# Minibinder variants against bacteriophage Gp15

The target is the bacteriophage Gp15 protein from Bacillaceae.

Target sequence: MLNLAYELENTIEIDGEYYDIDMSYDNVLRLYDLFNETDIDDAAQIEIAFQMLLNVEIDISIEVKSDIVTKIFENLISDKKSADNVDIKGNPMPESASSNDKVMSFKQDADYIYASFMQDYNIDLFEQQGKLDWRKFLALLDGLKKDTRLKEVIEIRTMEMPTGKGSSKQRDKIKKAKDAYKLYEE

Starting binder: MESENISLIRKLASRDTSDRELRAVLRVMQDRFRASGEDLEEAREEVERFADEAPPGSPERFTYEQFVELFDELIAERDGGDGEEER

The predicted pose of the binder on its target:
Amino acid sequence: MLNLAYELENTIEIDGEYYDIDMSYDNVLRLYDLFNETDIDDAAQIEIAFQMLLNVEIDISIEVKSDIVTKIFENLISDKKSADNVDIKGNPMPESASSNDKVMSFKQDADYIYASFMQDYNIDLFEQQGKLDWRKFLALLDGLKKDTRLKEVIEIRTMEMPTGKGSSKQRDKIKKAKDAYKLYEE
Amino acid sequence: MESENISLIRKLASRDTSDRELRAVLRVMQDRFRASGEDLEEAREEVERFADEAPPGSPERFTYEQFVELFDELIAERDGGDGEEER
Repeated sequence: MLNLAYELENTIEIDGEYYDIDMSYDNVLRLYDLFNETDIDDAAQIEIAFQMLLNVEIDISIEVKSDIVTKIFENLISDKKSADNVDIKGNPMPESASSNDKVMSFKQDADYIYASFMQDYNIDLFEQQGKLDWRKFLALLDGLKKDTRLKEVIEIRTMEMPTGKGSSKQRDKIKKAKDAYKLYEE
Repeated sequence: MESENISLIRKLASRDTSDRELRAVLRVMQDRFRASGEDLEEAREEVERFADEAPPGSPERFTYEQFVELFDELIAERDGGDGEEER
């Protein structure tokens, strides 16, 4: 992910010229919203995304713009796991760890994310709009302490139900908590 | 009988946007209206109505007002385009 020995890559070469990429976390969140909008045609989505990322007028085809936007997403924005997915003790994780369901939503959990960044880092995410790089935002998000609001919600979503006899009231309480924090598609 | 471009404006105006995103949206729609041959005055009137119907002070209303200004620019460009041949 991050390589502390080198600056984060935030430029792209197009026809021998280098252009700055707006990698701010809020710009990336808006890009995801744009691409999830079903009523905006693909050509409009690509044109808008290209300008959100590069903010430059270049005489190139929509197909080339699409390739550029895709390359930026795949290389700099999308988090793809490699074969290096091992636990702290170096043991391989061959099971369902690579098939994880979504455990949080940037929209649904926004209040928890905001509070957690303020609690752990004293970072006001609204003051960081246009500034905090998406890749740094993800690293900080992953590094939140277990006692933050976001991590508590994630724990409730992922915790196992008790199975012993006489645990019916505990199962009901946990089920109610899971229902309260249930992720919805939006 | 709302055109596809007018429908797109409504979709785009309903979204939360940054200043950068709004500029991108305006540029895209400018190119589309240049290509479409639609009646600019009629489109302007329709989008101005959307602005008037939107809550005062809302981001949606501000966005529609920016599109009204875009239509004023497109109309001026169309009406002044004959002068470009001299230079």

Nobody has measured binding here; all structures and outcomes are computed predictions.

## Binder helices 1 and 2

The first variant has glutamate in place of the binder's Lys11 and serine in place of Ala24. Relative to the parent sequence (the best design so far), this seems to strongly disfavor complex formation in the model. Lys11 on helix 1 originally rests against target Asp39, and Ala24 on helix 2 against target Ile48 and Gln51. No reliable pose remains, perhaps because glutamate repels Asp39 or serine suits Ile48 poorly.

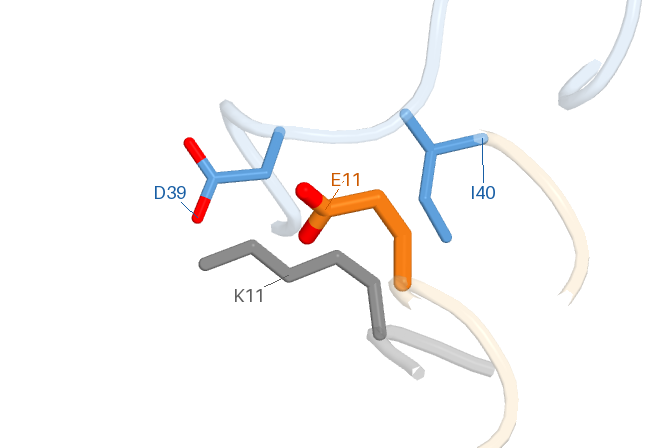
Glutamate in place of Lys11 near target Asp39 and Ile40, with old side chains gray, new ones orange and target residues blue. Here and below, any dashes link polar atoms that lie close in one sampled model; the description keeps to bonds found in a majority of the models.

With serine in place of Val25 and valine in place of Arg27, the model suggests higher affinity. On helix 2, Ser25 only grazes target Ile48, where valine packed. Val27 still touches target Gln51 and Glu57, without arginine's hydrogen bond and salt bridge. Meanwhile, the binder's Asp16 backbone gains a hydrogen bond to target Arg30, and binder Arg20 reaches target Met52, so the helix may simply seat better. Both mutations carry forward.

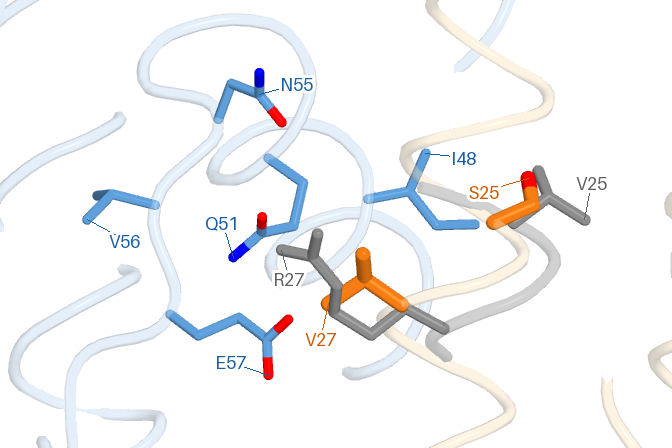
Valine in place of Arg27 and serine in place of Val25, with target Ile48, Gln51 and Glu57.

With asparagine in place of Lys11 and glutamine in place of Glu48, predicted binding comes out weaker. Like the parent's lysine, Asn11 touches target Asp39 and hydrogen-bonds to its backbone, while binder position 48 on helix 3 has no lasting contact. Binder Val28 gains target Ala44, and Val27 loses target Gln51. Removing a positive charge near Asp39 may contribute.

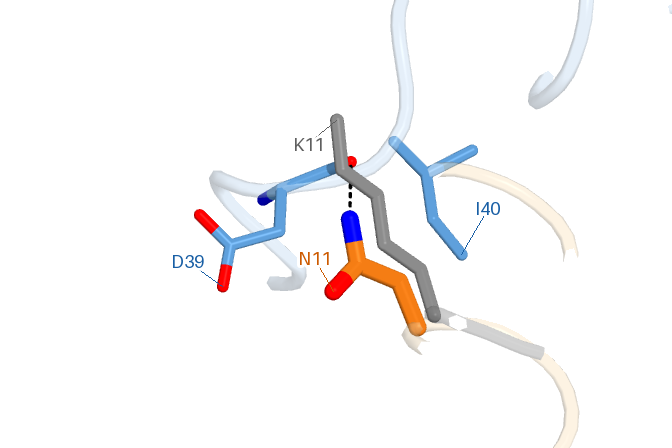
Asparagine in place of Lys11, beside target Asp39 and Ile40.

For alanine in place of Leu12 and glutamate in place of Asp31, the computed result is much weaker binding. Leu12 on helix 1 brushes target Ile40 and Ile48; alanine has no steady contact. The binder docks differently, moving position 31 from near target Glu47 and Glu57 to Met159 and Ile174. Leucine's bulk may help support the original arrangement.

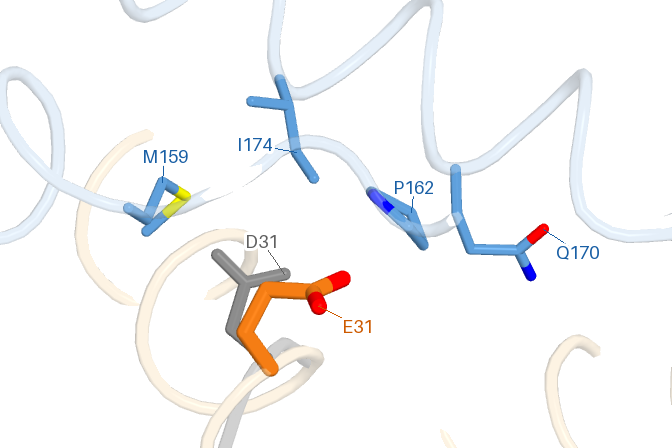
Glutamate in place of Asp31 near target Met159 and Ile174, with the old binder overlaid on the new pose.

Aspartate in place of Leu8, glutamate in place of Asp16 and lysine in place of Gln30 are together predicted to strongly disfavor complex formation. In the parent, Leu8 covers target Ile40 and Ala44, the Asp16 backbone bonds to target Arg30, and Gln30 skims target Glu57. The variant has no convincing pose. A carboxylate on that nonpolar patch, beside target Asp41, is a plausible cause.

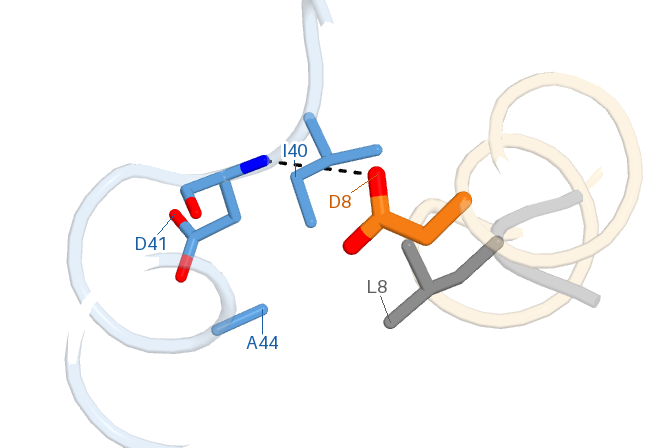
Aspartate in place of Leu8, with target Ile40, Asp41 and Ala44.

## The loop and helix 2, around target Arg30 and Asp22

With alanine in place of Ser14, methionine in place of Thr17 and glutamine in place of Glu46, the model puts affinity much higher. Positions 14 (helix 1) and 46 (helix 3) make no persistent target contact, and loop position 17 only brushes target Arg30 either way. Binder Glu21 now packs against that arginine, but the contacts hardly explain so large a gain. All three mutations join the parent sequence.

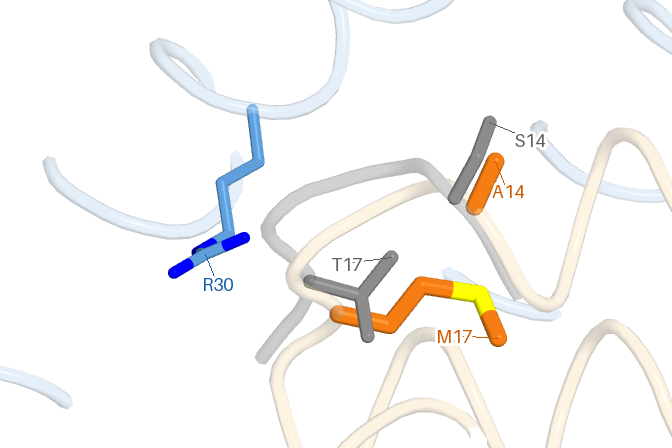
Methionine in place of Thr17 and alanine in place of Ser14, with target Arg30.

With lysine in place of Arg20 and glutamate in place of Arg32, both on helix 2, modelled binding comes out weaker. Lys20 keeps the salt bridge to target Asp22 and touches target Met52, but loses arginine's packing against target Asp22 and Asn27. Glu32 gives up the salt bridges to target Asp41 and Glu47, an acidic patch that should prefer a positive partner.

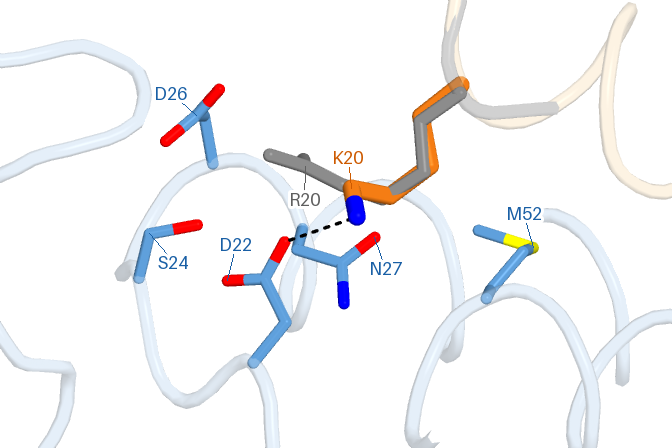
Lysine in place of Arg20, near target Asp22, Asn27 and Met52.

Asparagine in place of Arg15 plus arginine in place of Asp31 gives weaker computed binding. In the loop, Arg15 lies along target Leu34 and pairs with target Glu37, whereas the shorter asparagine only skims the surface. Arg31 turns a like-charge encounter into salt bridges with target Glu47 and Glu57, but approaches target Lys65. Binder Glu21 also stops packing against target Arg30. The new bridges apparently cannot offset these costs.

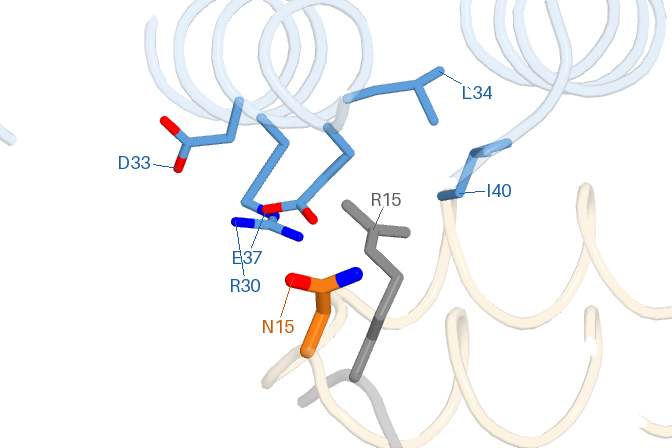
Asparagine in place of Arg15, with target Arg30, Leu34, Glu37 and Ile40.

Arginine in place of Lys11, histidine in place of Ala24 and lysine in place of Val27 seem, in the model, to strongly disfavor the complex. No dependable pose emerges, even though position 11 stays positive. The parent's Ala24 sits against target Gln51 and Met52, and Val27 against Gln51 and Glu57, so larger side chains may crowd this face of helix 2.

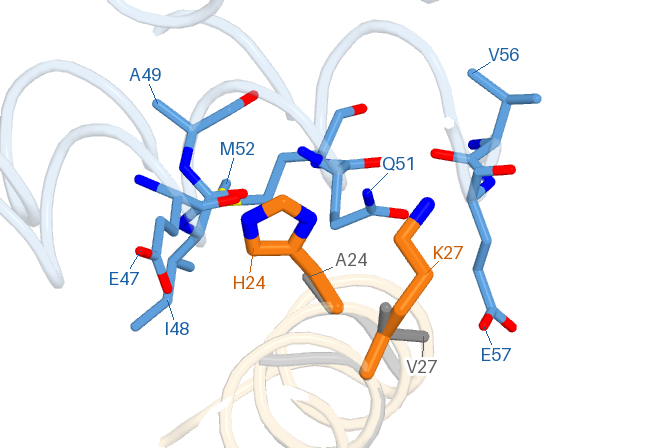
Histidine in place of Ala24 and lysine in place of Val27, overlaid on the parent's pose near target Gln51, Met52 and Glu57.

## The acidic residues around target Ile40

With glutamine in place of Lys11, methionine in place of Arg20 and glutamate in place of Arg32, the model suggests far lower affinity and cannot settle on a pose. These mutations remove positive charges facing target Asp39, Asp22 and the Asp41/Glu47 patch, respectively. That probably undermines charge complementarity across the interface.

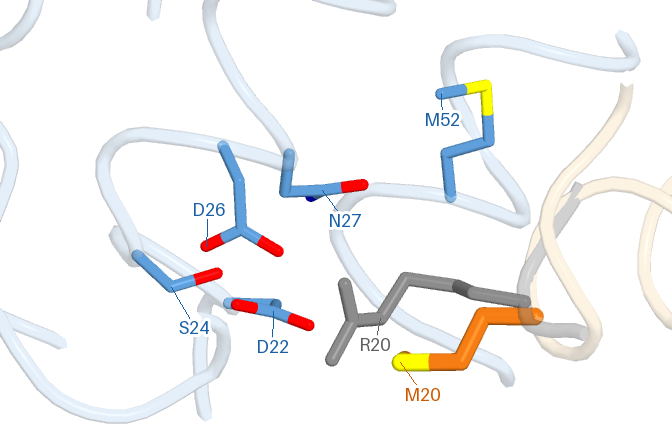
Methionine in place of Arg20, overlaid on the parent's pose near target Asp22 and Asn27.

With glutamate in place of Arg15, asparagine in place of Val27 and glycine in place of Arg32, predicted binding comes out far weaker. The pose is again uncertain. Glu15 would put a negative charge by target Glu37, and Asn27 alters the surface facing target Gln51. Gly32 cannot bridge to target Asp41 or Glu47 and may loosen helix 2.

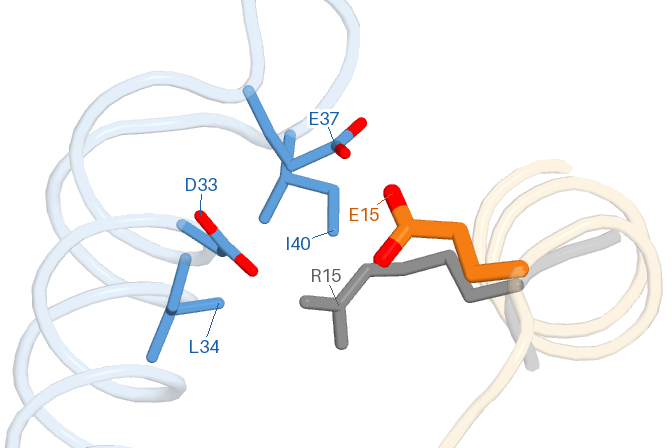
Glutamate in place of Arg15, overlaid on the parent's pose beside target Leu34 and Glu37.

For asparagine in place of Leu8 and glutamine in place of Arg20, the computation gives weaker binding. Asn8 still touches target Ile40 and hydrogen-bonds to target Asp41, but loses Ala44. Gln20 trades its salt bridge for hydrogen bonds to target Asp22, Arg30 and the Met52 backbone. Binder Lys11 gains a salt bridge to target Asp39, but binder Glu4 crowds Asp41 and the Asp16 backbone bond disappears. The added polar contacts seem poor compensation for leucine's packing and arginine's charge.

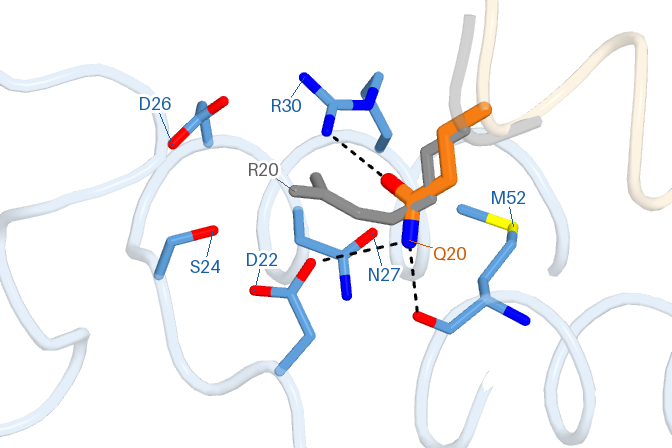
Glutamine in place of Arg20, with target Asp22, Arg30 and Met52.

## The surface around target Arg30 and Glu37

Leucine in place of Lys11, leucine in place of Asp16 and arginine in place of Glu21 are predicted to strongly disfavor complex formation. Leu11 touches target Asp39 without hydrogen-bonding, and Leu16 loses the backbone bond to target Arg30. On helix 2, Glu21 pairs with Arg30, whereas Arg21 turns to target Glu37. Binder Ser18 picks up a hydrogen bond to Arg30, probably a poor substitute for an acidic partner.

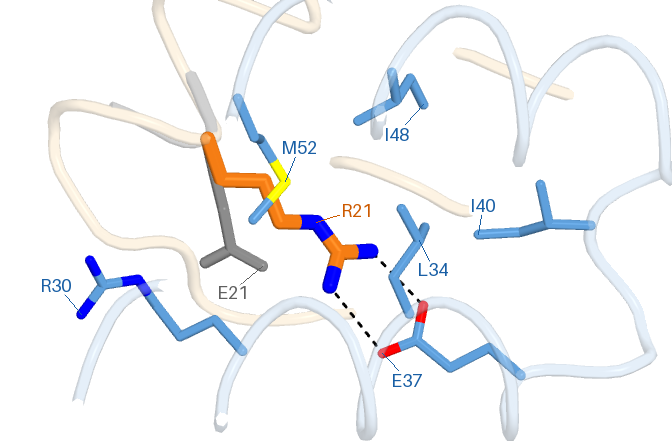
Arginine in place of Glu21, with target Arg30, Glu37 and Met52.

With leucine in place of Lys11, methionine in place of Arg15 and phenylalanine in place of Ser18, the model leaves affinity far lower and finds no trustworthy pose. Nonpolar side chains cannot reproduce Lys11's hydrogen bond to target Asp39 or Arg15's salt bridge to target Glu37. Phenylalanine may also be too large where the loop's Ser18 meets target Arg30.

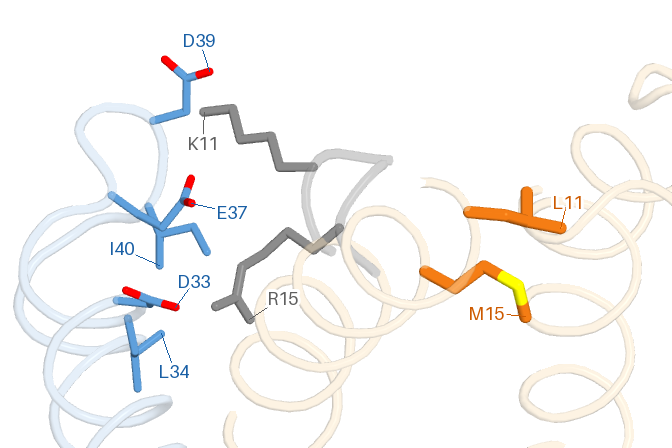
Methionine in place of Arg15 and leucine in place of Lys11, overlaid on the parent's pose near target Leu34, Glu37 and Asp39.

With lysine in place of Glu21, glutamate in place of Val27 and histidine in place of Arg34, computed binding comes out much weaker. Lys21 keeps touching target Met52 but abandons target Arg30 for Glu37, and the binder's Asp16 backbone also loses Arg30. Glu27 sets a like charge beside target Glu57, which Arg34 brushed and His34 no longer steadily contacts. Leaving Arg30 and repelling Glu57 could both contribute.

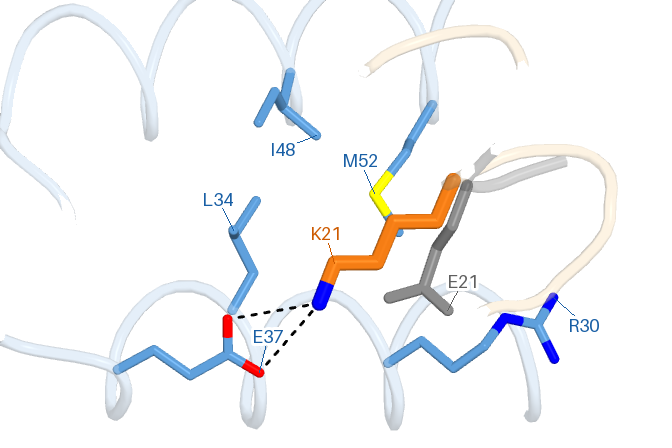
Lysine in place of Glu21, with target Arg30, Glu37 and Met52.

## The whole interface

The best design overall carries Ala14, Met17, Ser25, Val27 and Gln46. It is predicted to bind far better than the starting binder, with a confidently modelled interface.

Final binder: MESENISLIRKLAARDMSDRELRASLVVMQDRFRASGEDLEEAREQVERFADEAPPGSPERFTYEQFVELFDELIAERDGGDGEEER

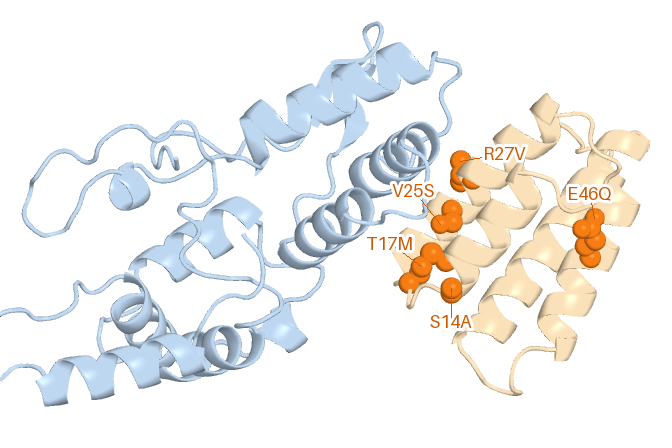
The final complex, with the target pale blue, the binder pale orange and side chains that differ from the start as orange spheres.

Every variant combines mutations, so individual preferences are inferences. The predictions favor a nonpolar core: binder Leu8 on target Ile40 and Ala44, Val28 on target Ile48, and compact Ala24 and Val27 along target Gln51. Around it, they favor long, positive binder side chains, with Lys11 at target Asp39, Arg15 at Glu37, Arg20 at Asp22, and Arg32 at Asp41 and Glu47. Target Arg30 seems best served by an acidic Glu21 and the loop backbone at Asp16.

The predictions argue against polar residues at binder position 8, bulk at 18 or 24, charge at 27, a positive residue at 21, and removing the surrounding positive charges. A new salt bridge or hydrogen bond seems of little help when it comes at the expense of this arrangement.